# Side-chain substitutions in a minibinder against a SUI1-related protein

The target is a bacterial translation initiation factor SUI1-related protein.

Target sequence: MADPKKPSSPFSSLASLRDALPAGPERAPAPAPSAPAAKDPFAAKIVVAKSRKGRGGKTVTTIAGIAEHALEAITKELKHALGTGATIEDGEIVVQGEHGPRIKQWLEQRGAKRVVLGS

Starting binder sequence: SGDFDDFLEGIVESPGLTEAEAHQNFRIYVDFKRDEGVSEETLRRYRRRFDDFARVVFERRRAAQ

Folding the sequences together gives this model.
């Protein structure tokens, strides 16, 4: 059975030209609330390490410490960012090939504060 | 969409990836999928899709240079 398509776009807020007419928006809307970040996927220390996997000992890069609830989304984003395959095993992301420094930088750009390259 | 669709999308979304690197990454991807138990019949289908996909992507990248 094909997966149901899910809407990915948020709908625009209701806006009416007549209702929006005091002279344009000269007051910035209240700053977007800094909702407390939903559970931080990077709250724990993250370890990015080179390892071997499978028959033949193929090179992988493992990522430990990412919160369980975020593993699927982060894995998908990494596949897109690196152009390589990845899986989730035992609560860790397993990325095909050797990508440690690039993965560390990528995680830091997404807000991870404590990312360590293991050797 | 499936795991292979994500792999193909990653090729598009990695503009610094060379054609040779994309083919190498596909061979590695196939090796991992074989270890996971994906049938050779399915892997042949992935190869056909990858070959067609890569041809289009990298022809367009060369034309843009």
């Amino acid at each position: 059975m094909a997966d149901p398509k899910k809407p990915s776009s948020p709908f625009s807020s209701l806006a009416s030209l007549r209702d929006a007419l005091p002279a344009g928006p000269e007051r910035a809307p209240a700053p977007a609330p800094s909702a407390p970040a939903a559970k931080d996927p990077f709250a724990a220390k993250i370890v990015v390490a080179k390892s071997r996997k499978g028959r033949g000992g193929k090179t992988v890069t493992t990522i430990a410490g990412i919160a369980e609830h975020a593993l699927e989304a982060i894995t998908k984003e990494l596949k897109h960012a690196l152009g390589t395959g990845a899986t989730i095993e035992d609560g860790e992301i397993v990325v095909q090939g050797e990508h440690g420094p690039r993965i560390k930088q990528w995680l830091e750009q997404r807000g991870a504060k404590r990312v360590v390259l293991g050797s | 969409s499936g795991d292979f669709d994500d792999f193909l999308e990653g090729i598009v979304e990695s503009p610094g990836l060379t054609e040779a690197e994309a083919h190498q990454n596909f061979r590695i991807y196939v090796d991992f999928k074989r270890d996971e138990g994906v049938s050779e019949e399915t892997l042949r289908r992935y190869r056909r899709r990858f070959d067609d996909f890569a041809r289009v992507v990298f022809e367009r990248r060369r034309a843009a240079q």

Every structure and outcome here is a computed prediction, and no binding has been measured.

## 1. What does G16Y do in the binder's loop?

G16Y ranks about level with the starting design and is not kept. Gly16 has no consistent target contact, and the much larger tyrosine only grazes the target's Arg102, perhaps too lightly to matter.

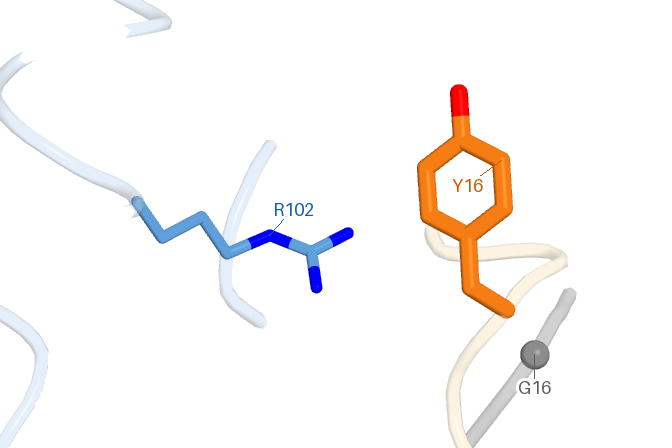
G16Y near target Arg102, with the old side chain gray, the new one orange and the target blue. These views use one predicted model apiece and draw its polar contacts as dashes; the text follows the consensus of the predictions, so the two can differ.

## 2. How does E36Q fare in helix 2?

E36Q ranks lower, so the starting design stays. Glutamate and glutamine both just brush the target's Thr87, so the contacts do not explain the cost of removing the charge.

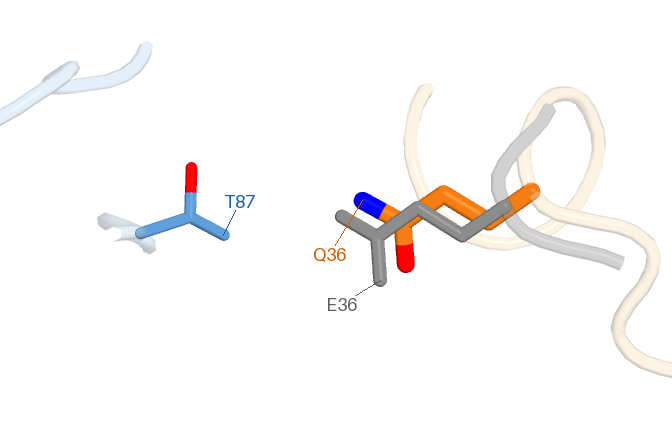
E36Q beside target Thr87.

## 3. What happens with S14A+G16Y?

S14A+G16Y outperforms the start in silico and becomes the best design so far. In the binder's loop, Ser14 hydrogen-bonds to the backbone of target Ala81. Ala14 instead rests against target Leu82 and forms a backbone-to-backbone hydrogen bond with target His80, while Tyr16 again grazes target Arg102. Since G16Y alone is neutral, the gain probably comes from alanine's nonpolar fit or from the pairing.

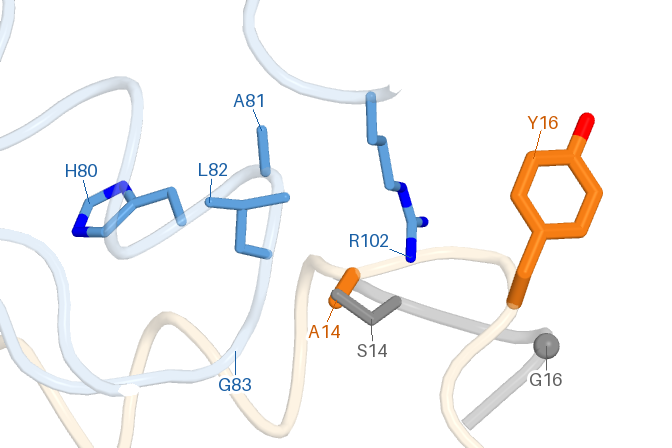
S14A+G16Y with target His80, Ala81, Leu82, Gly83 and Arg102.

## 4. How does D6N+F32L compare?

D6N+F32L ranks far lower than the best design so far and is dropped. In helix 1, Asp6 lies against target Lys76 and Lys79, forming a salt bridge with the latter. In helix 2, Phe32 meets target Lys53, Lys58, Val60 and Gln96. The variant cannot be placed reliably on the target, and the lost charge, the lost ring or both could be responsible.

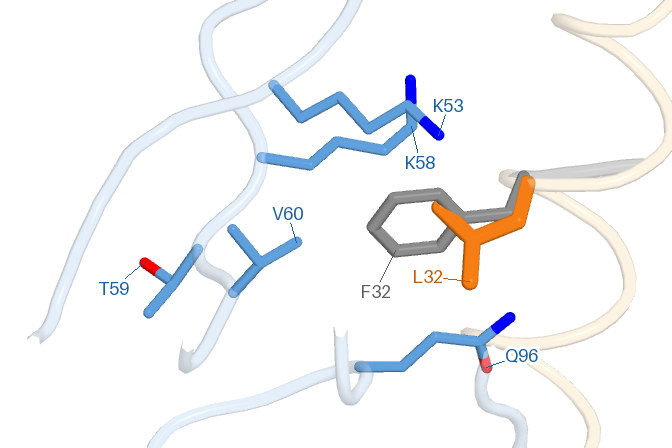
F32L, overlaid on the earlier design's pose, with target Lys53, Lys58, Thr59, Val60 and Gln96.

## 5. What follows from Y29R in helix 2?

Y29R underperforms heavily in silico and is discarded. The binder's Tyr29 lies on target Gly85, whereas the arginine variant has no trustworthy predicted position. Glycine leaves its backbone exposed, which plausibly suits a flat ring better than a flexible, charged chain.

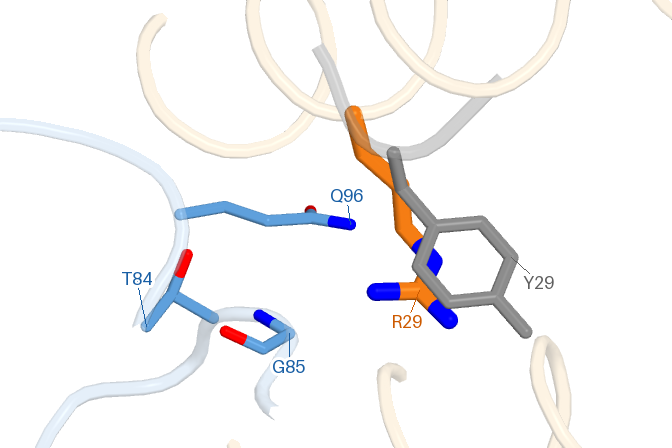
Y29R with target Thr84, Gly85 and Gln96.

## 6. What is the effect of F53L in helix 3?

F53L ranks higher and is carried forward. Neither residue keeps contact with the target, so the interface offers no explanation. Leucine may fit better among the binder's own helices.

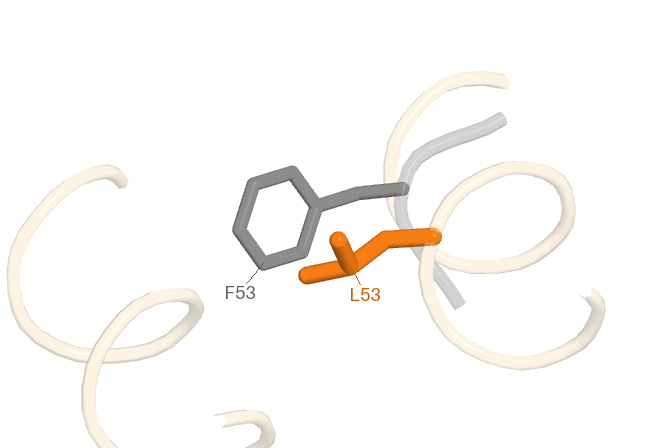
F53L, with no target residue near enough to draw.

## 7. How does P15K fare in the loop?

P15K outperforms the best design so far in silico and is adopted. Pro15 skims target Ala81, while Lys15 has no lasting target contact. Nearby, binder Tyr16 gains a hydrogen bond to the backbone of target Leu82, and binder Ala14 loses its backbone bond to target His80. Removing the rigid proline may let the loop settle differently.

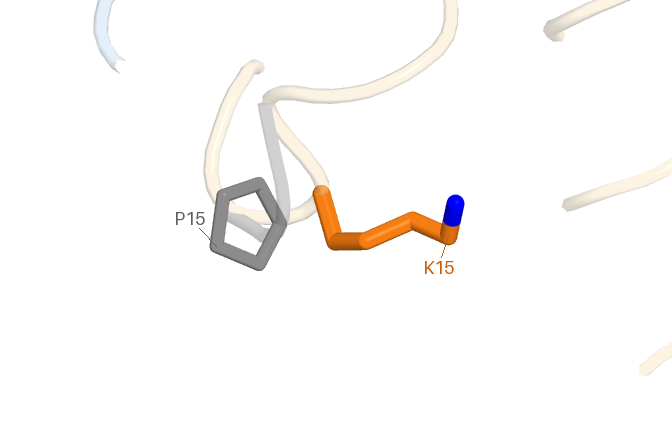
P15K, with the old binder overlaid on the new pose and no target residue near enough to draw.

## 8. What does D3W+Y16Q change?

D3W+Y16Q ranks far lower and is set aside. In helix 1, Asp3's salt bridge to target Lys79 gives way to a tryptophan that only brushes target Lys79, Ala86 and Thr87. Binder Tyr16 hydrogen-bonds to the backbone of target Leu82 and leans on that residue and Arg102, whereas Gln16 merely grazes the arginine. Binder Asp6, Phe7 and Ala14 also lose packing, although Ala14 regains its backbone bond. Either substitution could account for the drop.

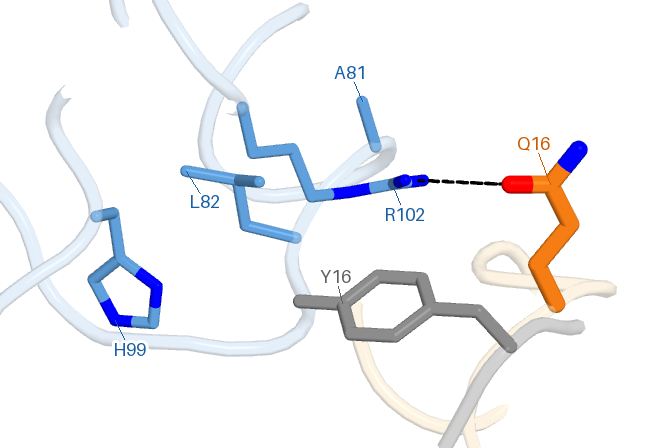
Y16Q with target Ala81, Leu82, His99 and Arg102.

## 9. Where does Y29Q rank?

Y29Q ranks far lower, so tyrosine stays. Glutamine only skims target Thr84, Gly85 and Gln96, and a new hydrogen bond from binder Glu9 to target His80 does not compensate. Like arginine, it seems a poor replacement for a ring lying on the target's Gly85.

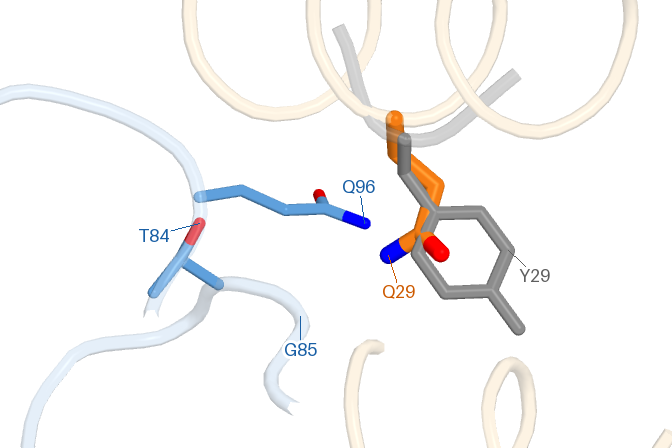
Y29Q with target Thr84, Gly85 and Gln96.

## 10. What happens with L53F?

L53F underperforms in silico, and leucine is retained. This reversal agrees with variant 6. Again neither side chain steadily touches the target, suggesting an effect within the binder.

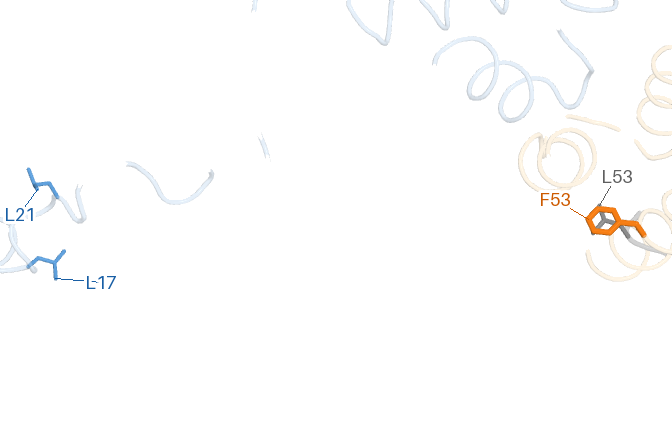
L53F with target Leu17 and Leu21.

## 11. How does Y29F+F32H fare?

Y29F+F32H underperforms by a wide margin in silico and is not kept. Binder Phe29 still covers target Gly85 without tyrosine's hydroxyl. His32 keeps Phe32's contacts with target Lys58 and Gln96 but loses Val60, while binder Glu9 gains a hydrogen bond to target His80. Polar histidine may suit the valine poorly, but the missing hydroxyl could also matter.

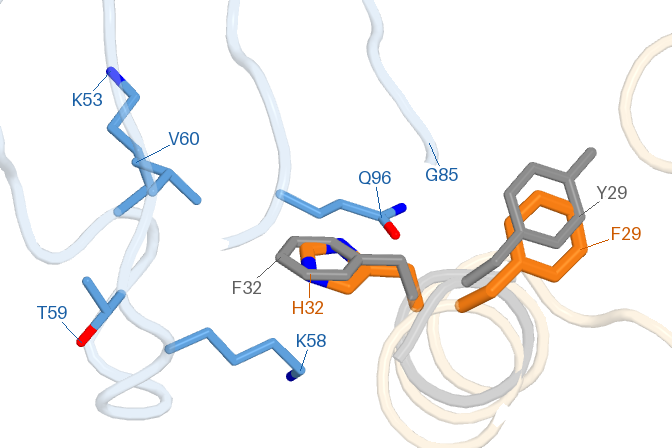
Y29F+F32H with target Lys53, Lys58, Val60, Gly85 and Gln96.

## 12. What comes of F7G+L53K?

F7G+L53K ranks far lower and is rejected. In helix 1, Phe7 sits against target Gly83 and Thr84, whereas Gly7 scarcely reaches target Lys79 and Thr84. Binder Asp3 and Asp6 lose their salt bridges to target Lys79, and binder Glu13 loses its packing against target His80. Position 53 still has no steady target contact. Glycine may loosen its helix and lysine may disturb the fold, but their effects cannot be separated.

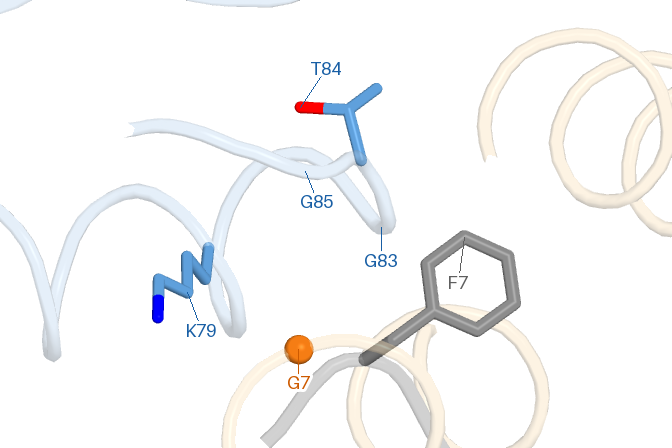
F7G with target Lys79, Gly83, Thr84 and Gly85.

## 13. What does N25D do in helix 2?

With N25D the design ranks far lower, so asparagine remains. Asn25 hydrogen-bonds to the backbone of target Gly83, while the variant's placement is uncertain. Aspartate is similar in size, but its charged side chain cannot donate a hydrogen bond, a likely problem if the partner is a backbone carbonyl.

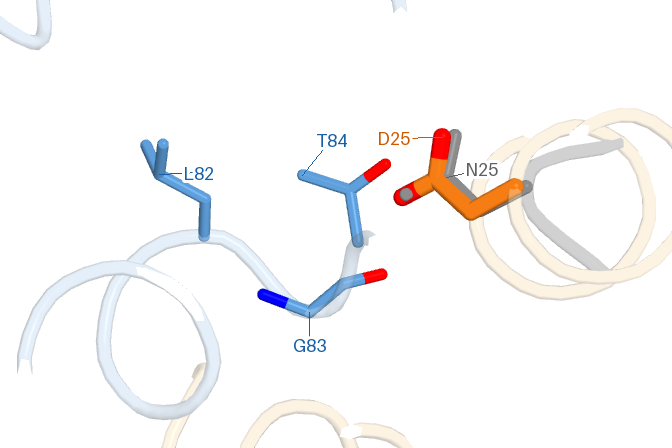
N25D, overlaid on the earlier design's pose, with target Leu82, Gly83 and Thr84.

## 14. How does R49Y compare?

R49Y leaves the ranking essentially unchanged and is not adopted. Neither arginine nor tyrosine at this helix 3 position steadily engages the target, which may explain the tolerance.

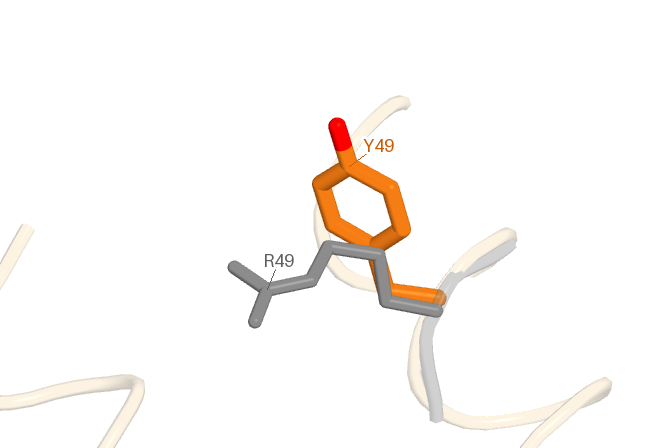
R49Y, with no target residue near enough to draw.

## 15. What is the effect of Y16Q+V57M?

Y16Q+V57M underperforms in silico and is dropped. Gln16 gives up the tyrosine's hydrogen bond to target Leu82 and its packing against Leu82 and Arg102. Binder position 57, in helix 3, has no steady target contact either way. Binder Asp6, Phe7 and Ala14 lose the same packing as in variant 8, which points toward the shared Y16Q without isolating it.

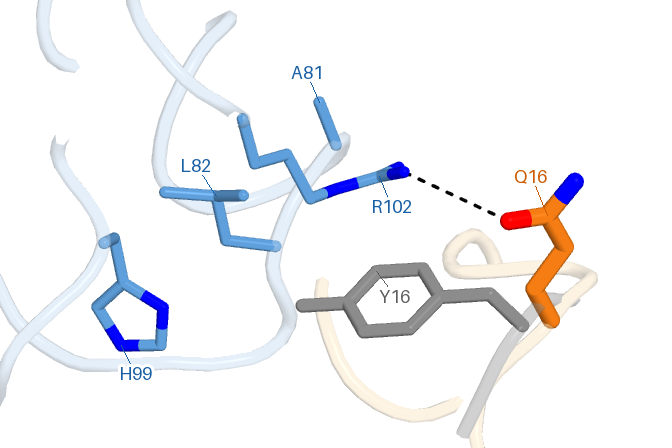
Y16Q beside target Ala81, Leu82, His99 and Arg102.

## 16. Where does F32L rank on its own?

F32L ranks on a par with the best design so far, which keeps phenylalanine. Leucine retains target Lys58 and Gln96 and trades Val60 for Lys53. Binder Leu17, Asn25 and Ile28 gain contacts, while Phe7 and Ile11 leave target Gly83 and binder Asp35 loses its salt bridge to target Lys58. This tolerance suggests that D6N, or the combination, lies behind variant 4's drop, although the surrounding design has since changed.

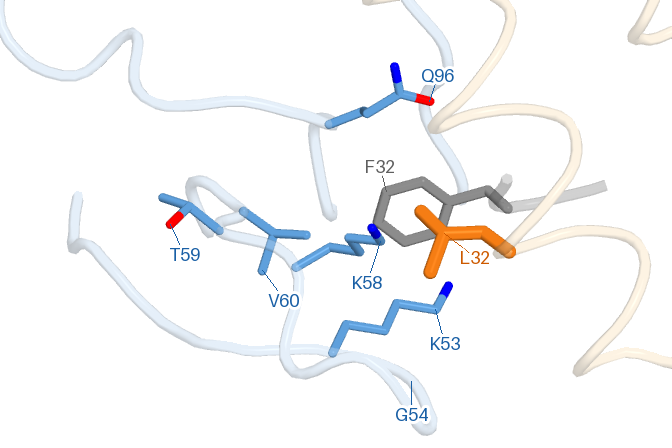
F32L with target Lys53, Lys58, Val60 and Gln96.

## 17. What happens with G10A+D31G?

G10A+D31G performs about the same in silico and is not carried forward. In helix 1, Ala10 settles against target Lys79, His80 and Gly83, which Gly10 only grazes. In helix 2, Gly31 loses most of Asp31's contact with target Lys58. Elsewhere in the binder, Ala14 regains its backbone bond, Asp3 loses its salt bridge, and Asp6 and Phe7 lose some packing. Gains and losses may cancel.

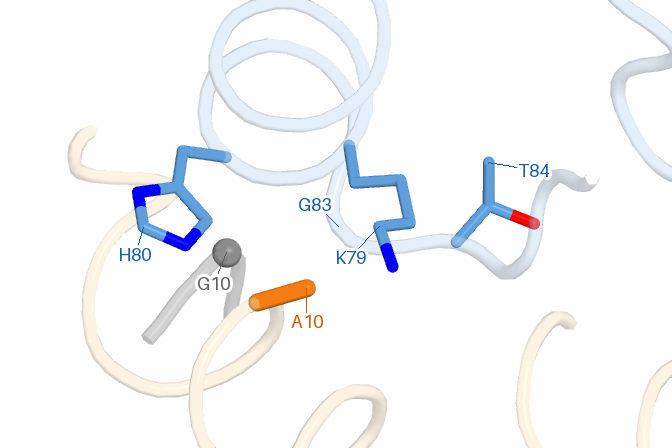
G10A with target Lys79, His80, Gly83 and Thr84.

## What this target wants from a binder

The best design overall is variant 7, which carries S14A+P15K+G16Y+F53L, ranks far higher than the start and has a confidently predicted interface.

Final sequence: SGDFDDFLEGIVEAKYLTEAEAHQNFRIYVDFKRDEGVSEETLRRYRRRFDDLARVVFERRRAAQ

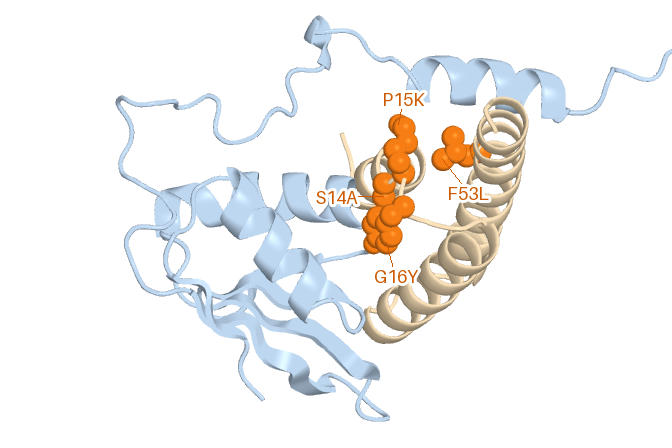
The final complex, with the target pale blue, the binder pale orange and side chains that differ from the start as orange spheres.

The predictions favor covering the target's Gly83 to Gly85 stretch with binder Phe7, Ile11 and Tyr29, with the neutral amide of Asn25 bonding to its backbone. Acidic binder residues meet the flanking lysines: Asp3 and Asp6 at target Lys79, and Asp31 and Asp35 at target Lys58. Binder position 32 accepts a hydrophobic phenylalanine or leucine.

In the binder's loop, the favored combination is a small Ala14 against target Leu82, lysine in place of proline at 15, and Tyr16 reaching target Leu82 and Arg102. Away from the interface, leucine ranks above phenylalanine at binder position 53.

The predictions argue most clearly against aspartate at binder position 25 and arginine or glutamine at 29, and less strongly against glutamine at 36. Removing the binder's charges at 3 or 6 or its rings at 7 or 16, or placing histidine at 32, also looks unfavorable, though that evidence comes only from paired substitutions.